The target is a bacterial protein of the nuclear transport factor 2 family, and the binder is a nanobody.

Target sequence (possibly one domain of the protein): METNSGKIQEFEELLTRYNRAFCDRDLAALRALDVPDDEVPYFDNHADCDSGDLETHLQKVATFFETGDIVPMLVENVRAFVHGGAACVVATFRYSAEPVPGVRASFFLKRHGPAWRIRHVHFSRDPNEASA

Starting nanobody: QVQLVESGGGLVQPGGSLRLSCAASGIISFDGFMGWYRQAPGKQRELVARSEDEGGTYYADSVKGRFTISRDNDKSTVYLQMNSLKPEDTAVYYCNINLIFGYMYKLVTSWGQGTQVTVSS

Predicted structure:
Amino acid sequence: METNSGKIQEFEELLTRYNRAFCDRDLAALRALDVPDDEVPYFDNHADCDSGDLETHLQKVATFFETGDIVPMLVENVRAFVHGGAACVVATFRYSAEPVPGVRASFFLKRHGPAWRIRHVHFSRDPNEASA
Amino acid sequence: QVQLVESGGGLVQPGGSLRLSCAASGIISFDGFMGWYRQAPGKQRELVARSEDEGGTYYADSVKGRFTISRDNDKSTVYLQMNSLKPEDTAVYYCNINLIFGYMYKLVTSWGQGTQVTVSS
């Protein structure tokens, strides 16, 4: 049976809500998508910019919200690996209004009651697109 | 709020040169994807050149070898050196700056108001 297609759609919707929250500048939505655990590192791609907890991360996002017009991102090529109450979801996030390379996204998710919540996320440039 | 000041356009004869500048202010860091688009009358806006965050560049085939994009991060400025100009290069040139927020590669975009480049004898 095709039970994986239902799970993929649920994860696609979660990732879409994640990206939408940035466009809506909705810190409460971002907090609601994360596991309520204040000791998870948030790795940054710039020197000395990692955050050690959710609250510090959200303060930096709030600063970002004040910078200007946020480019929406589309979710592509979602794949999920589910084991019990844990999931690894990988996808490509593509800028909807800018012809620049997309980014690879890896989401580590934890079951929290009836919902999946973000335990950790990592982004990197797609090396096959970065040279274009 | 990001603000852009474009300069360097004008009227030039075929074979001549112009240098466009786009200076950004109201920014936290000058890291991202930056470039120039152009729009000729009756045509769609097209990407001319782009400077990418890891040193890569893109050029439209129609300008390769004649146009050079560069940036000065200390001045938060992107440049387009246009050499060997042709009448077909006549257009309004728009600066576009996309700044990366490094956590998730989110982009903040900003557009200049445009500068006219006219190539005619």

The site combines aromatic residues on helices (Phe22, Phe64) and strands (Tyr95, Phe123) with loops around Asp44 and Val71. The nanobody engages it mainly through CDR3, its third binding loop. Numbering runs sequentially along each chain, without an antibody scheme. All structures and binding changes are computational predictions, not measurements. Each round mutates the parent sequence, the best nanobody so far, and is compared with it.

## Round 1: positions 102 and 104

CDR3 takes serine in place of Gly102, which grazes the target's Asp44 loop, and threonine in place of Met104, which packs against target Tyr18, His57 and Phe123. Predicted binding is stronger, and both mutations enter the parent sequence. Ser102 hydrogen-bonds to target Asp44 and, through its backbone, Asn45, while Thr104 makes only light contact. The added hydroxyl plausibly suits this polar loop, though neither mutation is tested alone.

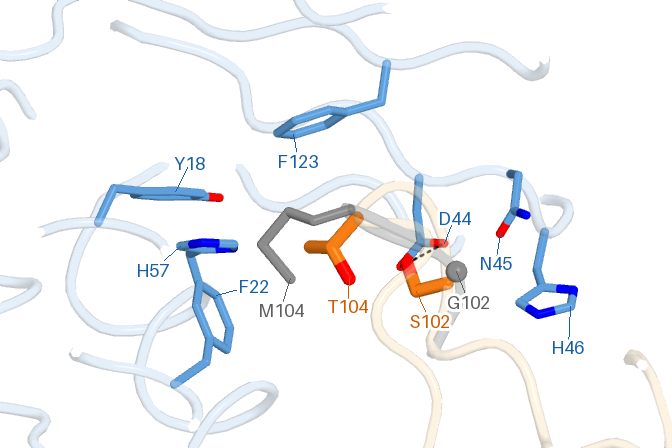
Ser102 and Thr104 near target Asp44, Asn45 and Phe123, with old side chains gray, new ones orange and target residues blue. Throughout, dashed lines are the polar contacts of just the one model drawn; the text counts only contacts that most of the models share.

## Round 2: positions 33 and 50

Asparagine goes in place of Phe33, a CDR1 residue resting on target Val100, Pro101 and Arg125, and tyrosine in place of Arg50, CDR2's salt-bridge partner for target Glu98. The variant is predicted to bind far worse. No reliable complex emerges, perhaps because a charge pair and hydrophobic packing disappear together.

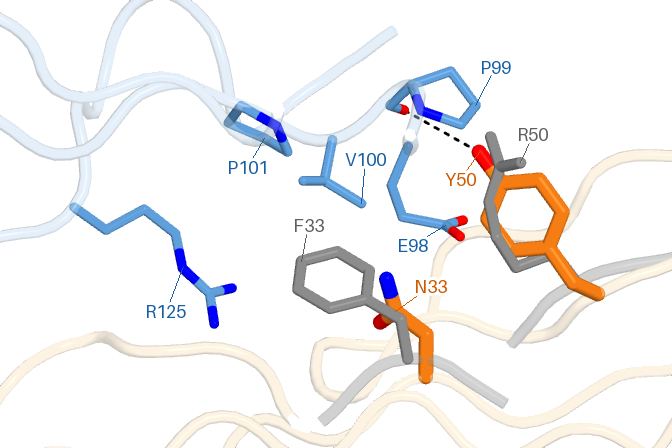
Asn33 and Tyr50 with target Glu98, Val100 and Arg125.

## Round 3: positions 101 and 107

The binder receives isoleucine in place of Phe101, which lies against target Lys60, Val61 and Phe64, and threonine in place of Leu107, which packs on target Val71 and Tyr95. This is predicted to weaken binding greatly. The pose becomes uncertain; both smaller side chains may underfill largely hydrophobic surfaces.

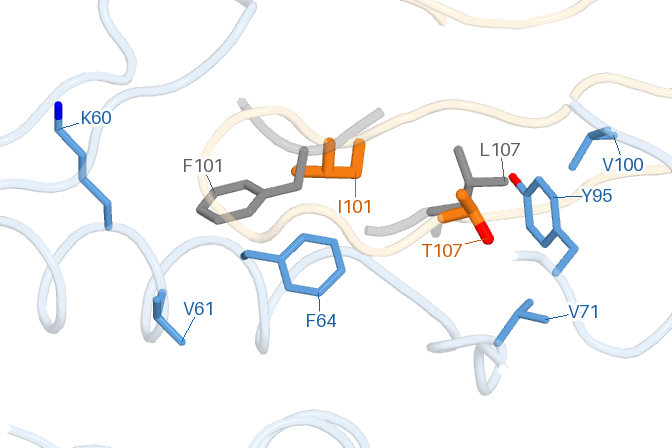
Ile101 and Thr107 with target Phe64, Val71 and Tyr95.

## Round 4: positions 33 and 56

Valine in place of Phe33, the contact with target Val100, Pro101 and Arg125, accompanies threonine in place of Gly56, a CDR2 residue with no stable contact. Predicted binding is much weaker, without a dependable pose. Valine may lack the ring's reach, or losing glycine may strain CDR2.

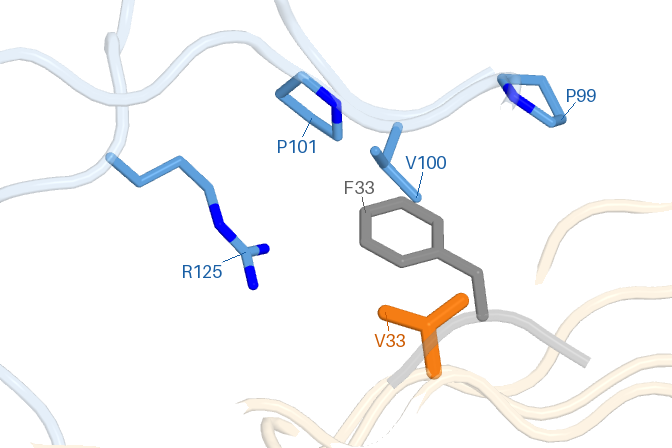
Val33 with target Val100, Pro101 and Arg125.

## Round 5: positions 105 and 107

This round puts serine in place of Tyr105, which covers target Val103 and Phe123 to Arg125, and glutamine in place of Leu107, the neighbor of target Val71 and Tyr95. The result is expected to be a far weaker binder. Its placement is unresolved, plausibly because these polar residues replace substantial nonpolar packing.

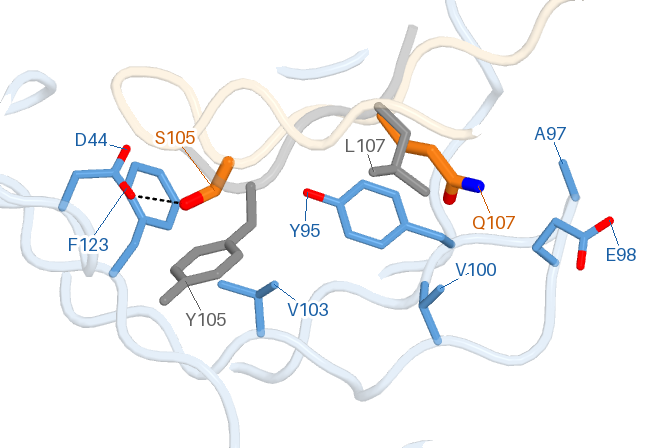
Ser105 and Gln107 with target Tyr95, Val103 and Phe123.

## Round 6: positions 29 and 53

Glutamate stands in place of Ser29, which brushes target His46, and arginine in place of Asp53, which forms a salt bridge with target Arg125. The pair is predicted to diminish binding sharply. Neither newcomer holds a contact, and binder Glu54 also leaves Arg125. Replacing attraction with like charges is a likely contributor.

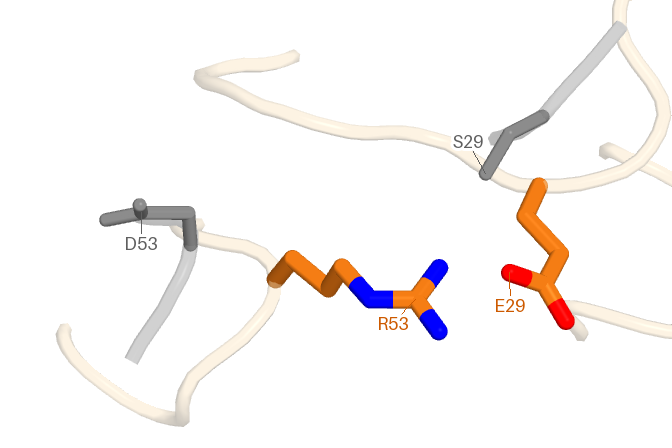
Glu29 and Arg53, with the old binder overlaid on the new pose and no target residue close enough to draw.

## Round 7: positions 53 and 102

The mutations are glutamine in place of Asp53, the partner of target Arg125, and lysine in place of Ser102, which bonds to target Asp44 and Asn45. Predicted binding is weaker. Gln53 finds no partner, while Lys102 keeps the backbone bond and touches target His46 but loses Asp44. Either missing polar interaction could be responsible.

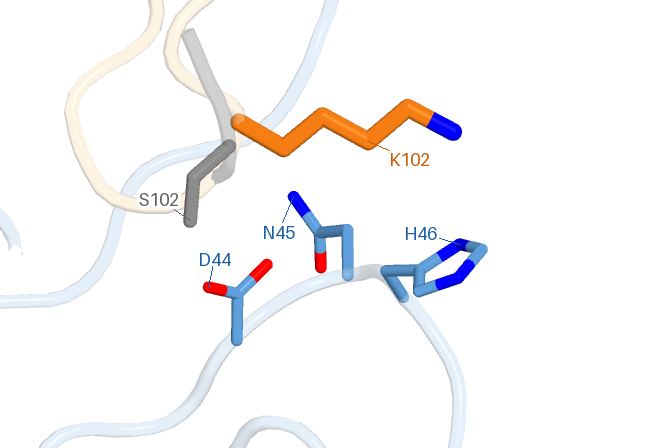
Lys102 with target Asp44, Asn45 and His46.

## Round 8: positions 103 and 109

Histidine comes in place of Tyr103, which contacts target Phe43, Asp44, His57, Val121 and Phe123, and isoleucine in place of Thr109, which touches target Val71 and pairs backbones with Asp69. The design is predicted to bind much worse. No trustworthy pose remains, and the earlier contacts do not reveal which mutation matters.

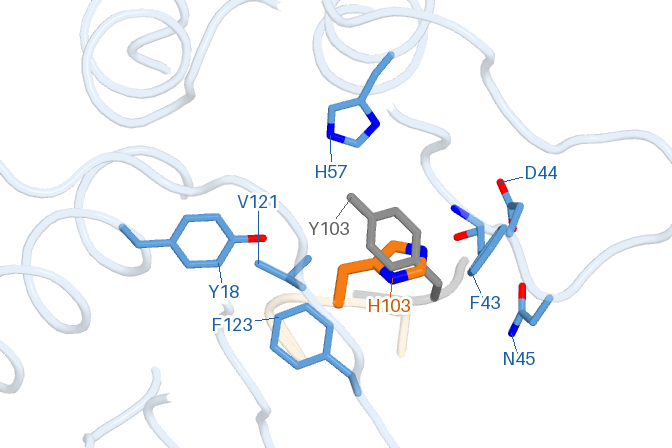
His103 with target Phe43, Asp44 and His57, the variant overlaid on the earlier pose.

## Round 9: positions 106 and 109

Proline appears in place of both Lys106 and Thr109. The lysine hydrogen-bonds to target Asn19 and lies along Phe22, Phe64 and Met73; the threonine pairs with the target's Asp69 backbone. Predicted binding is far weaker, with no convincing complex. Proline lacks an amide hydrogen and restricts the backbone, so it probably disrupts this extended stretch.

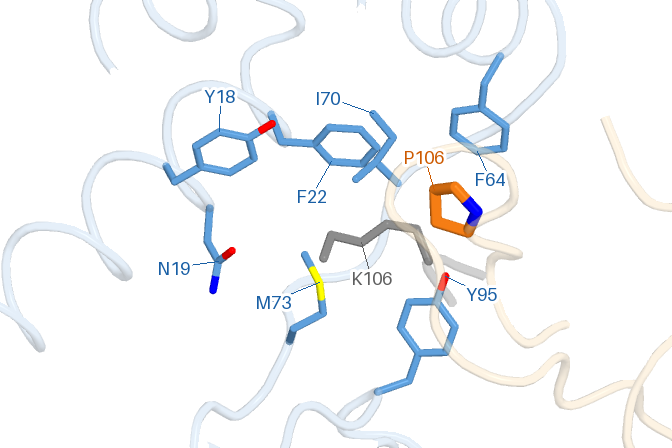
Pro106 with target Asn19, Phe22 and Phe64.

## Round 10: positions 52 and 108

Serine in place of Glu52, which hydrogen-bonds to target Ser131, joins tyrosine in place of Val108, which sits against target Phe64 and Gly68. Together they are predicted to weaken binding severely. The pose is uncertain, but a bulky ring at 108 could crowd the end of the target's helix.

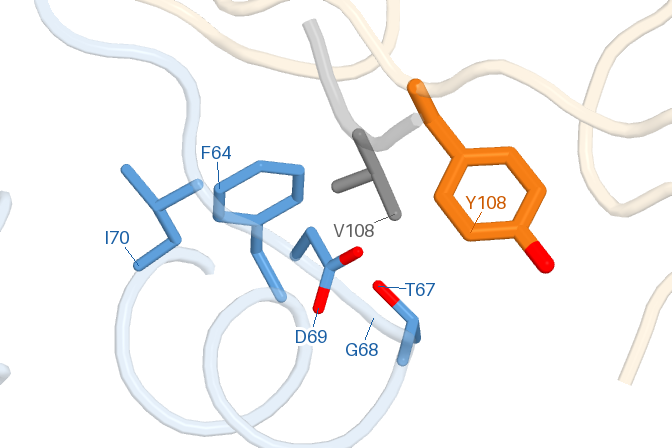
Tyr108 with target Phe64, Thr67 and Gly68.

## Round 11: positions 50 and 105

Here proline is in place of Arg50, the partner of target Glu98, and aspartate in place of Tyr105, which packs on the target's Val103 and Phe123 strands. This nanobody is expected to be a much weaker binder. It has no settled pose. Burying a carboxylate would be costly, and proline removes the salt bridge and may distort the fold.

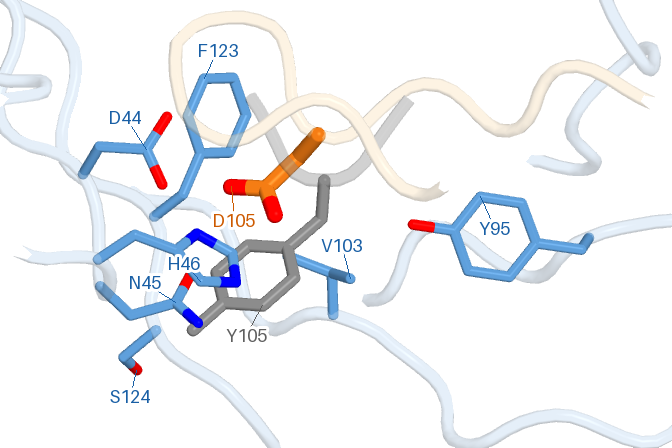
Asp105 with target Tyr95, Val103 and Phe123.

## Round 12: positions 105 and 108

CDR3 carries lysine in place of Tyr105, the ring against target Val103 and Phe123, and glycine in place of Val108, beside target Phe64 and Gly68. It is predicted to bind far worse and cannot be placed reliably. Lysine probably substitutes poorly for a flat ring, while glycine may loosen the loop.

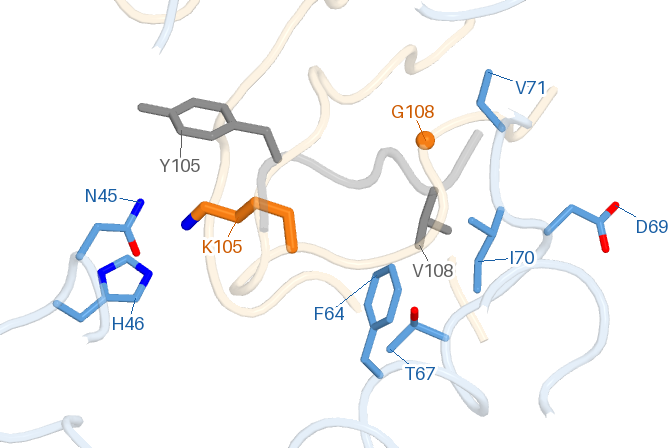
Lys105 and Gly108 with target Asn45, Phe64 and Thr67, the variant overlaid on the earlier pose.

## Round 13: positions 107 and 108

Isoleucine in place of Leu107, which packs on target Val71 and Tyr95, comes with serine in place of Val108, which meets target Phe64 and Gly68. The combination is predicted to boost binding, and it becomes the parent sequence.

Ile107 preserves the packing and the backbone bond to Val71. Ser108 keeps valine's contacts and adds a hydrogen bond to target Thr67, while binder Phe30 settles onto target Thr63, Phe64 and Thr67. These gains apparently outweigh the loss of binder Phe33's contacts with Val100 and Pro101 and of Glu52's bond to Ser131, suggesting that those are dispensable.

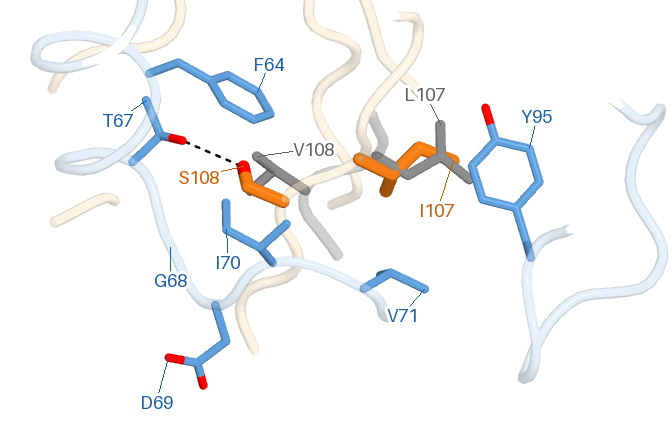
Ile107 and Ser108 with target Thr67, Val71 and Tyr95.

## Round 14: positions 30 and 98

The binder takes proline in place of Phe30, now against target Thr63, Phe64 and Thr67, and phenylalanine in place of Asn98, which has no stable contact. Predicted binding is weaker. Phe98 reaches target Glu98, but Pro30 merely skims target His46, so lost helix packing is the likelier cause.

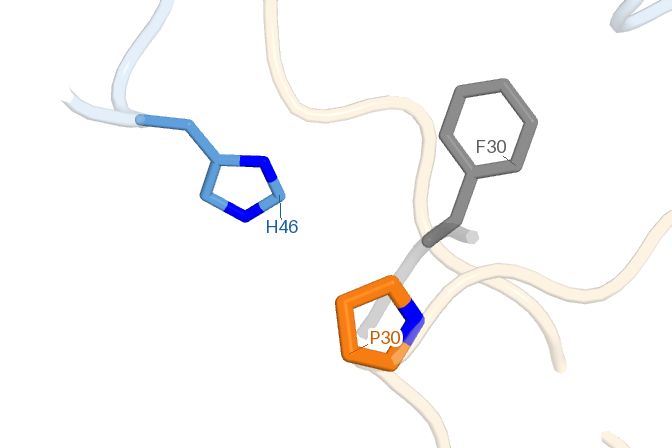
Pro30 with target His46, the old binder overlaid on the new pose.

## Round 15: positions 28 and 29

CDR1 receives threonine in place of Ile28 and phenylalanine in place of Ser29; neither original holds a target contact. The variant is predicted to bind worse. Phe29 packs on target His46, but binder Phe30 leaves the helix, suggesting that its neighbors help position it.

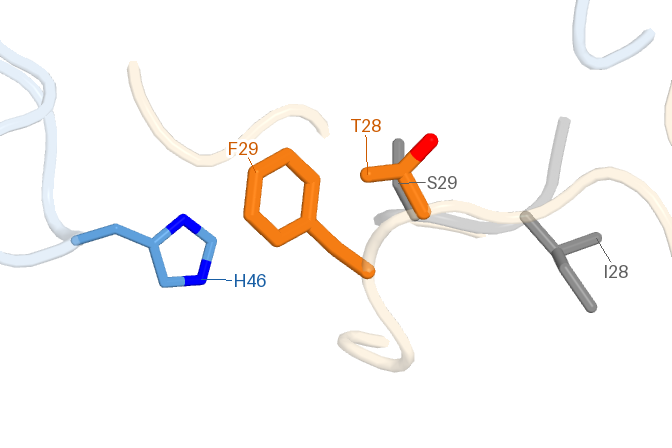
Thr28 and Phe29 with target His46.

## Round 16: positions 98 and 103

Phenylalanine in place of Asn98, which lacks a partner, is combined with alanine in place of Tyr103, which contacts target Tyr42 to Asp44, His57 and Val121. Predicted binding is essentially unchanged, and the parent sequence stays. Ala103 retains only Asp44, while Phe98 touches target Glu98 and binder Ser102 gains a bond to target His46. Either the tyrosine contributes less than its contacts imply or the gains compensate.

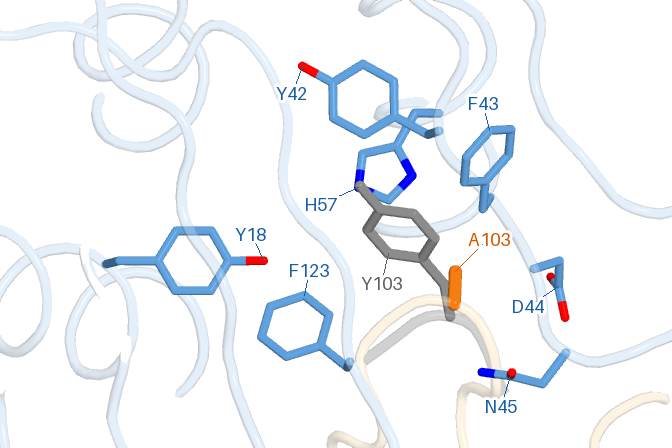
Ala103 with target Phe43, Asp44 and His57.

## Round 17: positions 30 and 102

Isoleucine goes in place of Phe30, on the target's Thr63 to Thr67 stretch, and threonine in place of Ser102, bonded to target Asp44 and Asn45. The design is expected to be a weaker binder. Thr102 keeps all of serine's interactions whereas Ile30 holds none, which points to the missing ring.

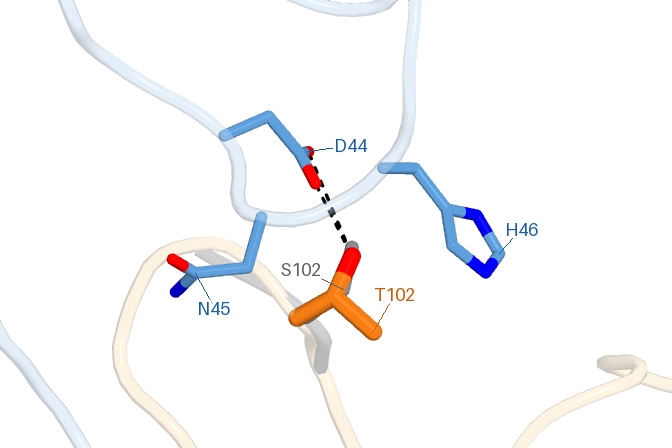
Thr102 with target Asp44, Asn45 and His46.

## What the target favors

The best design is that of round 13, carrying Ser102, Thr104, Ile107 and Ser108. It has a confidently modelled interface and is predicted to bind far better than the starting nanobody.

Final sequence: QVQLVESGGGLVQPGGSLRLSCAASGIISFDGFMGWYRQAPGKQRELVARSEDEGGTYYADSVKGRFTISRDNDKSTVYLQMNSLKPEDTAVYYCNINLIFSYTYKISTSWGQGTQVTVSS

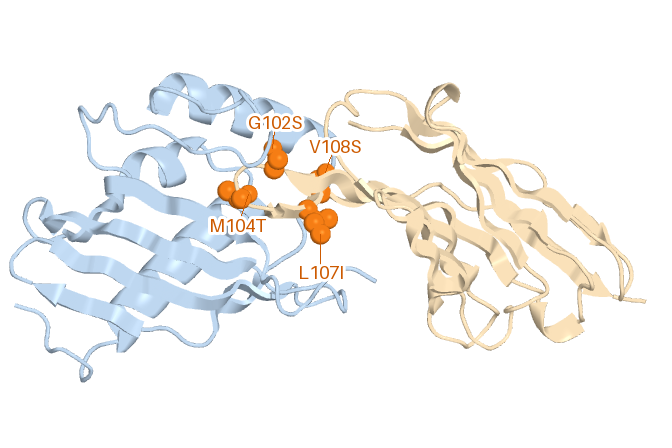
The final complex, with the target pale blue, the binder pale orange and side chains differing from the start as orange spheres.

Because mutations come in pairs, preferences at single positions are inferences. The predictions favor an interface carried by CDR3, with aromatic rings at binder positions 101 and 105 against target Phe64 and Phe123, lysine at 106 reaching target Asn19, and a sizeable aliphatic residue at 107 against target Val71 and Tyr95. Small hydroxyl side chains suit 102 and 108, where they bond to target Asp44 and Thr67. Threonine fits at 104, and 103 can tolerate alanine, at least alongside Phe98. Outside CDR3, the predictions favor Phe30 on the helix and Arg50 opposite target Glu98.

They disfavor small or charged replacements for Tyr105, polar residues at 107, bulk or glycine at 108, positive charge at 53, and CDR1 changes that dislodge Phe30. Proline is best kept out of positions 106 to 109, where the binder's backbone pairs with the target's.